The surface that the binder covered on cell division protein ZapB from Cytophagales was almost entirely helical: a long strip of aliphatic and aromatic side chains interspersed with charged ones. The binder was a 75-residue minibinder that met this strip with two helices. All structures and binding effects described here were computed, and none was measured.

Target sequence: MVSEKQIVALVERFEHKLVSLTGLYTEAKKQIEQLERENDALQESLKEEQKLVIELRKKTTIPEKNTPNSKDSGIIVKDNPSDKDTNAELKQQLDEYIRELERCIAHLSSLS

Starting binder sequence: SLSPSEREVIKGAIEDAKAQMAGYRAMRRLFRIMKKIKEKAGFKEPASASQELIEDMSELIDSLDELKNQYEAML

Modelled complex:
């Protein structure tokens, strides 16, 4: 036999676990954002170093070499499009999960 | 036997239980999708937490269905 009181107890247990999961998602989102800021800073530093290397090669290569086939450094910082798309998808999925979890918590509040 | 007003209260409770079950089924479906994505991404702790919520929601759905059946039997 199931009572309404037993169902309320189950809802409270579920809500407690739901709040905990929402916290895990919020922390995951913060960590992704922090790592993205660190990655962007590293990529900017790498771009500046690559520009410097290219400038130094121009000064050295132009006096030594007359051929148009001088190899520019192939070291170009690329944002890998699949990495950008994957990070954007992860952030969008986490935002959607947090919104859905908040909606679930609000729905549970209307049940009591 | 039940009065007309008592029957209307019980019919309302049945409809409320149905609405709650539909809500928990939708949330459980979402959490199954989220668990699958977390497993593919290697997020073990969040995937385990999602599985616990899926199990809790299954218990809630079953308990609500039993309560609904008890109310239906009173009519």
């Amino acid at each position: 036999m199931v009572s309404e009181k037993q169902i309320v107890a189950l809802v409270e247990r579920f809500e407690h676990k739901l709040v905990s999961l929402t916290g895990l998602y919020t922390e995951a989102k913060k960590q992704i954002e922090q790592l993205e800021r660190e990655n962007d800073a590293l990529q900017e530093s790498l771009k500046e170093e690559q520009k410097l290397v290219i400038e130094l090669r121009k000064k050295t290569t132009i006096p030594e070499k007359n051929t148009p086939n001088s190899k520019d450094s192939g070291i170009i910082v690329k944002d890998n499009p699949s990495d950008k798309d994957t990070n954007a998808e992860l952030k969008q999925q986490l935002d959607e999960y947090i919104r859905e979890l908040e909606r679930c918590i609000a729905h549970l509040s209307s049940l009591s | 036997s039940l009065s007309p007003s008592e029957r209307e209260v019980i019919k309302g409770a049945i409809e409320d239980a149905k609405a709650q079950m539909a809500g928990y089924r939708a949330m459980r479906r979402l959490f199954r999708i989220m668990k699958k994505i977390k497993e593919k991404a290697g997020f073990k702790e969040p995937a385990s937490a999602s599985q616990e919520l899926i199990e809790d929601m299954s218990e809630l759905i079953d308990s609500l269905d039993e309560l609904k059946n008890q109310y239906e039997a009173m009519l």

Each variant was built on the best design so far, called the reference, and compared with it. The starting binder was the first reference.

The variant with aspartate in place of Lys38, in the binder's first helix, was predicted to benefit binding and became the reference. Both side chains lay against target Tyr25 and hydrogen-bonded to it, so their own contacts did not explain the gain. The shorter residue may have let the interface settle differently: binder Phe31, Met34 and Pro46 gained contacts with target Phe14, Leu101 and Tyr25, respectively, although other packing was lost.

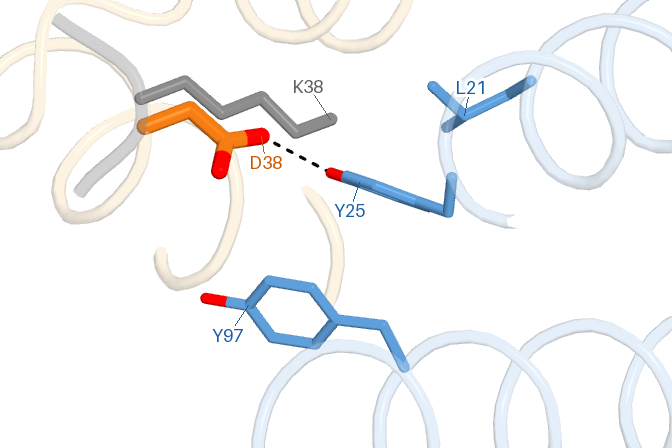
Aspartate (orange) in place of binder Lys38 (gray), with target Leu21, Tyr25 and Tyr97 in blue. In every panel, a dashed line is a polar contact in that particular model; some don't hold up in repeat predictions, and the text doesn't count them.

The binder with tyrosines in place of Met57 and Gln70, both in the second helix, was predicted to bind far more weakly than the reference and was dropped. Met57 had rested on target Phe14, while Gln70 had grazed target Met1 and Val2. The variant could not be placed reliably, so crowding near Phe14 remained only a possible cause.

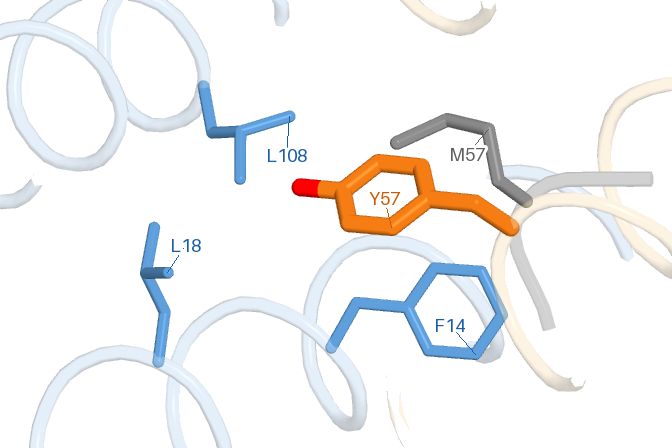
Tyrosine in place of binder Met57, with target Phe14, Leu18 and Leu108.

Valine in place of Tyr24, tryptophan in place of Pro46 and serine in place of Leu60 greatly worsened predicted affinity, and the reference stood. Binder Tyr24 had covered target Leu108 and Leu111, Pro46 had met Tyr25, and Leu60 had met Leu10 and Val11. No dependable bound structure emerged. Lost hydrophobic coverage, the bulk of tryptophan, or both could have been responsible.

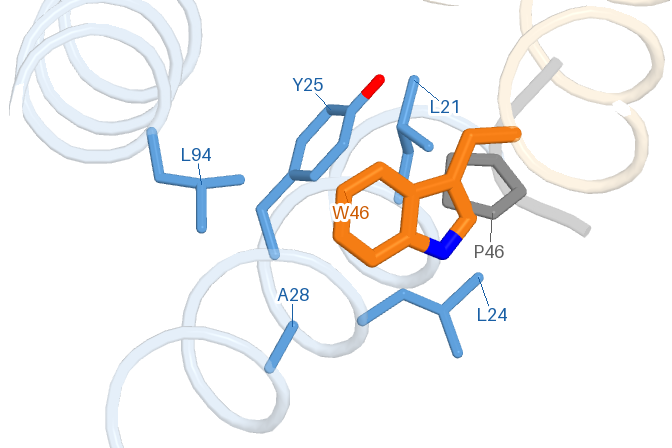
Tryptophan in place of binder Pro46, with target Leu21, Leu24, Tyr25, Ala28 and Leu94.

With alanine in place of Ile37 in the first helix, computed affinity rose, and the change was kept. Isoleucine had only brushed target Tyr97, whereas alanine sat against it, and binder Leu30 regained contact with target Glu100. Alanine suits a helix better than a beta-branched residue does, and it may also have allowed a closer approach.

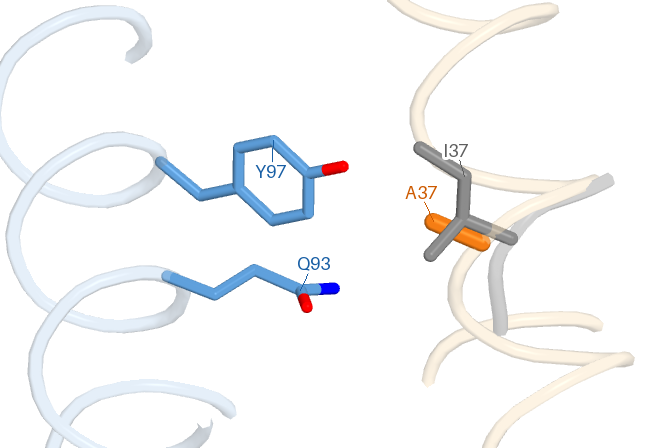
Alanine in place of binder Ile37, with target Gln93 and Tyr97.

Modelled binding with lysine in place of Ala37, serine in place of Asp38 and isoleucine in place of Pro46 was on par with that of the reference, which was retained. Lysine still reached target Tyr97, but serine lost the hydrogen bond to target Tyr25, and isoleucine kept target Leu24 while losing Tyr25. New packing, including binder Met27 against target Leu101 and Ile105, may have compensated.

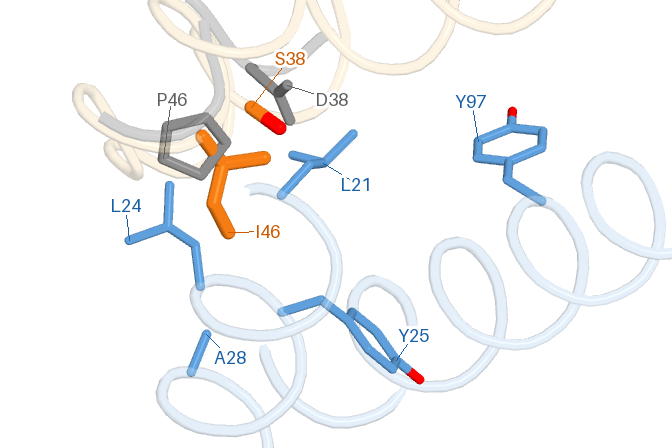
Isoleucine and serine in place of binder Pro46 and Asp38, with target Leu24, Tyr25 and Tyr97.

The variant with asparagine in place of Glu59, in the second helix, made little predicted difference and was not kept. Glutamate had touched target Leu10 and formed a salt bridge with target Arg13; the shorter, neutral asparagine made no lasting contact. The bridge apparently contributed little, as is common for ion pairs exposed to water.

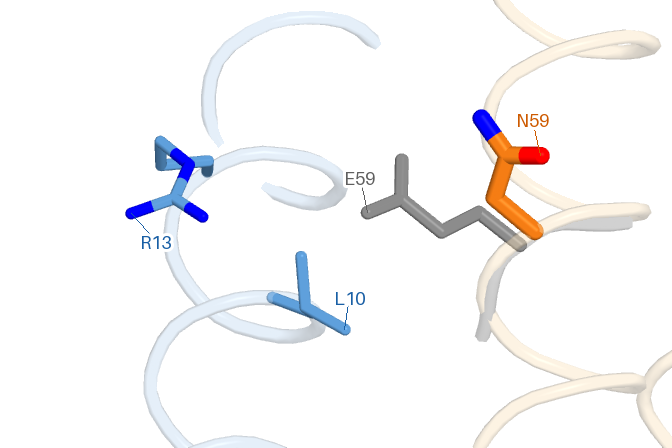
Asparagine in place of binder Glu59, with target Leu10 and Arg13.

The binder with arginine in place of Leu30 and alanine in place of Met57 was predicted to bind more strongly than the reference and replaced it. Arginine added a salt bridge to the existing contact with target Glu100. Alanine still touched target Phe14, and binder Tyr24 and Leu60 now reached that ring too, suggesting that the smaller residue made room. Neither change was tested alone.

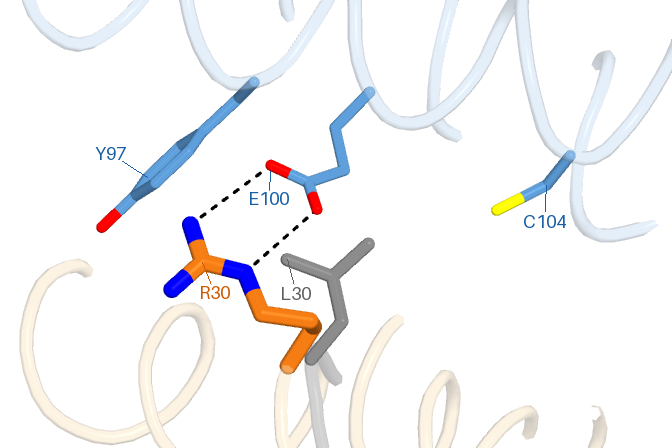
Arginine in place of binder Leu30, with target Tyr97, Glu100 and Cys104.

Isoleucine in place of Ser63, in the second helix, left expected affinity about the same and was not adopted. Serine had skimmed target Val2, Ile7 and Leu10, while isoleucine pressed against these and Gln6. Binder Phe43 and Leu64, however, lost target Leu90 and Ile7, respectively, which may have cancelled the added hydrophobic contact.

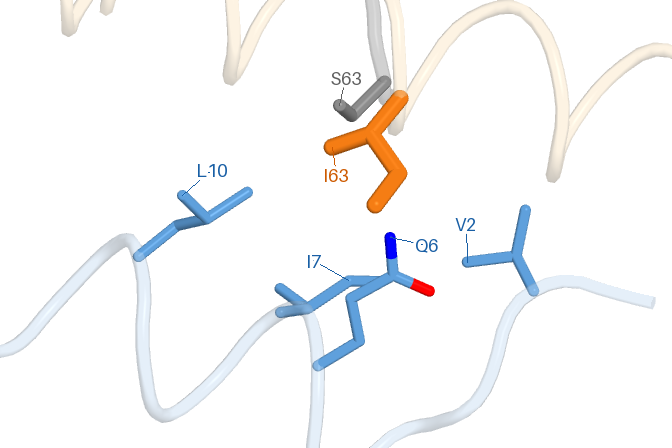
Isoleucine in place of binder Ser63, with target Val2, Gln6, Ile7 and Leu10.

With leucine in place of Arg30, glutamate in place of Pro46 and lysine in place of Glu66, predicted affinity rose, and all three changes were carried forward. Leucine gave up the salt bridge to target Glu100, and lysine kept target Val2 but lost Met1. Glutamate, early in the second helix, extended across target Leu21, Leu24 and Tyr25, where proline had met only Tyr25. Binder Ala37 also recovered target Tyr97. This broader packing plausibly helped, though no single change could be credited.

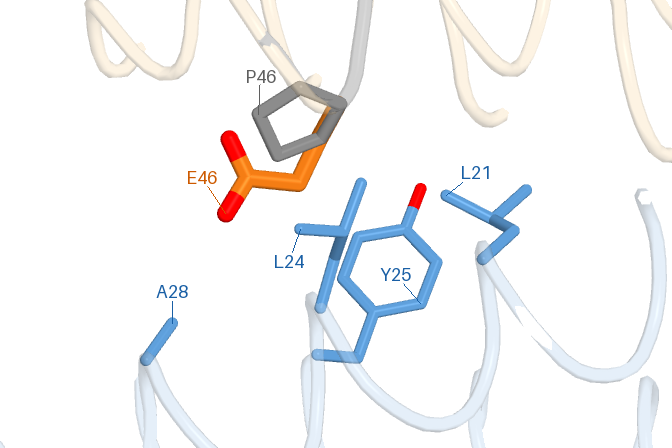
Glutamate in place of binder Pro46, with target Leu21, Leu24, Tyr25 and Ala28.

Computed binding with tyrosine in place of Glu45, valine in place of Leu53 and lysine in place of Tyr71 roughly matched that of the reference, which stayed. All three second-helix positions lost contact: tyrosine only grazed target Leu24, valine fell short of target Phe14, and lysine lacked the hydrogen bond to target Glu4. Gains elsewhere, including a hydrogen bond between binder Ser50 and target Tyr25, may have offset this.

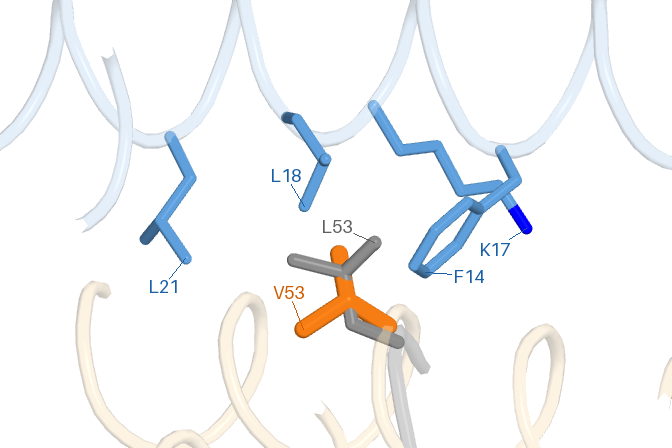
Valine in place of binder Leu53, with target Phe14, Lys17, Leu18 and Leu21.

The variant with alanine in place of Leu30, tyrosine in place of Met34 and methionine in place of Ala57 was predicted to impair binding severely and was rejected. Flexible Met34 had spanned target Leu21, Tyr25, Tyr97 and Leu101, but the stiffer tyrosine met only Tyr97. Alanine lost target Glu100, and although methionine still touched target Phe14, binder Phe31 no longer did. Disrupted packing along the first helix was a likely cause.

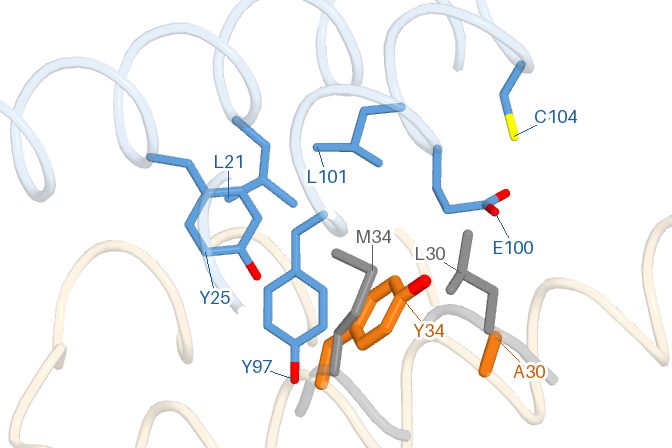
Tyrosine and alanine in place of binder Met34 and Leu30, with target Leu21, Tyr25, Tyr97, Glu100 and Leu101.

The binder with phenylalanine in place of Leu67, late in the second helix, was comparable to the reference in predicted strength and was set aside. Both residues lay against target Glu4 and Ile7. The larger ring found no new partner, and binder Tyr71 lost its hydrogen bond to Glu4 at little apparent cost.

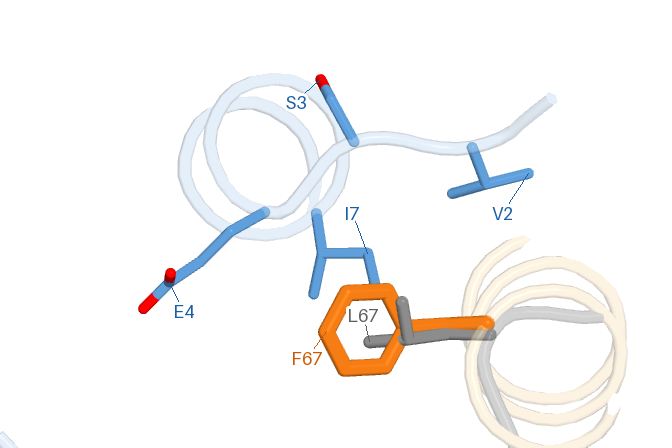
Phenylalanine in place of binder Leu67, with target Val2, Ser3, Glu4 and Ile7.

Arginine in place of Leu30, tyrosine in place of Phe31 and isoleucine in place of Met34 worsened modelled affinity, and these first-helix changes were discarded. Arginine restored the salt bridge to target Glu100, but tyrosine traded target Phe14 for Leu101, and isoleucine retained only target Tyr97. Because arginine had appeared in an improved variant, the changes at positions 31 and 34 were the likelier causes.

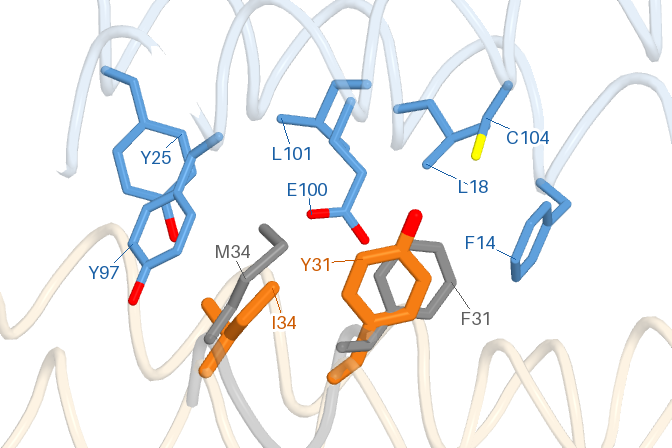
Isoleucine and tyrosine in place of binder Met34 and Phe31, with target Phe14, Leu18, Tyr25, Tyr97 and Leu101.

With glutamates in place of Phe31 and Ala37 and alanine in place of Leu60, predicted affinity fell sharply, and the reference was unchanged. Binder Phe31 had covered target Phe14 and Leu18, Ala37 had met Tyr97, and Leu60 had covered Leu10, Val11 and Phe14. The new binding arrangement was too uncertain to interpret, but setting charges against nonpolar surface while trimming a leucine was probably costly.

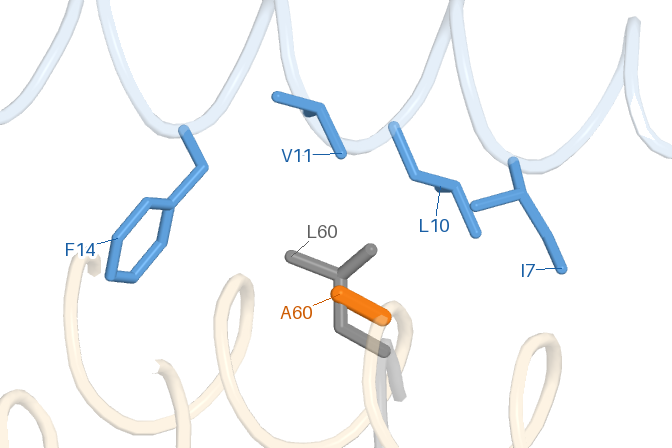
Alanine in place of binder Leu60, overlaid on the earlier design's pose, with target Ile7, Leu10, Val11 and Phe14.

Expected binding with phenylalanine in place of Gln70 was level with that of the reference, so glutamine stayed. It had touched target Met1 and hydrogen-bonded to the backbone of target Val2, whereas phenylalanine held no consistent contact. These interactions with the target's terminal loop seemed dispensable, which suggested that position 57 had mattered more in the earlier double-tyrosine variant.

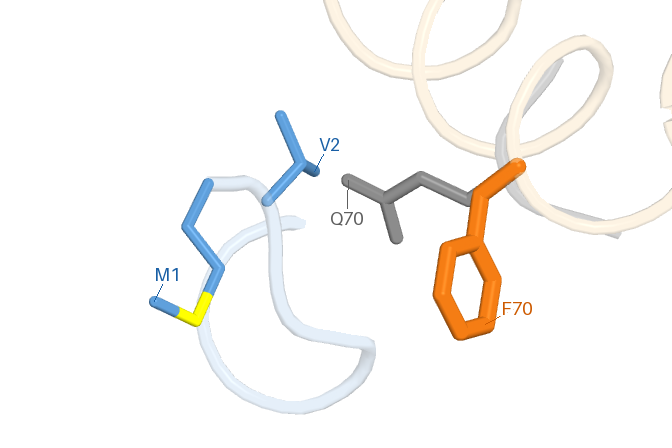
Phenylalanine in place of binder Gln70, with target Met1 and Val2.

The variant with only valine in place of Leu53 had no clear effect on predicted binding and was not taken forward. The shorter side chain kept target Phe14, Lys17 and Leu18 but lost Leu21. Binder Glu52 lost its salt bridge to target Lys17, while binder Ser50 gained a hydrogen bond to target Tyr25. As in the earlier valine variant, the surrounding contacts appeared to adjust.

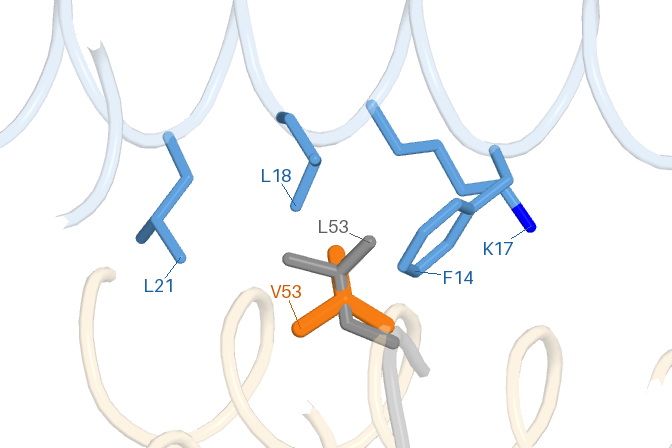
Valine in place of binder Leu53, beside target Phe14, Lys17, Leu18 and Leu21.

The best design overall carried alanine in place of Ile37, aspartate in place of Lys38, glutamate in place of Pro46, alanine in place of Met57 and lysine in place of Glu66. It was predicted to bind far better than the starting binder, and its interface was modelled with confidence.

Final binder sequence: SLSPSEREVIKGAIEDAKAQMAGYRAMRRLFRIMKKADEKAGFKEEASASQELIEDASELIDSLDKLKNQYEAML

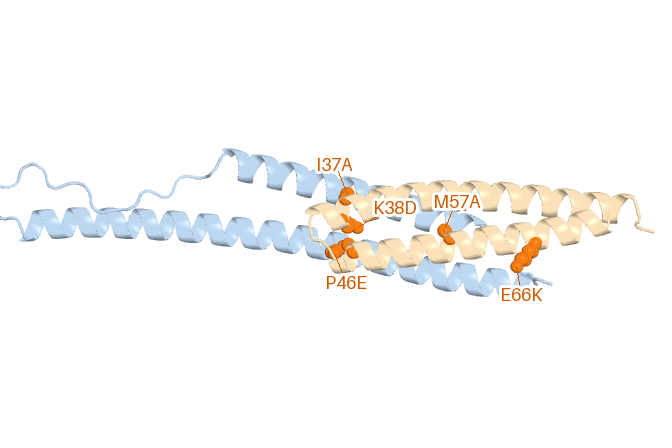
The final complex, with the target in pale blue, the binder in pale orange and the side chains that differ from the start as orange spheres.

The predictions favored a hydrophobic core in which binder Tyr24, Met27, Phe31, Leu53, Ala57 and Leu60 surrounded target Phe14, while a flexible Met34 reached target Leu21, Tyr25, Tyr97 and Leu101. They favored aromatic residues at binder positions 24 and 31, leucine at 60, and alanine at 37 and 57, with either leucine or valine acceptable at 53. Beside target Tyr25, they preferred aspartate to lysine at binder position 38 and supported glutamate at 46. The salt bridges from binder positions 30 and 59 and the hydrogen bonds from 70 and 71 appeared optional, and extra bulk at 63 or 67 brought no predicted gain. The changes to avoid, each seen only in combination with others, were shrinking Tyr24 or Leu60, adding polarity or charge at position 31, replacing Met34 with a rigid or branched residue, and placing large aromatics at 46 or 57.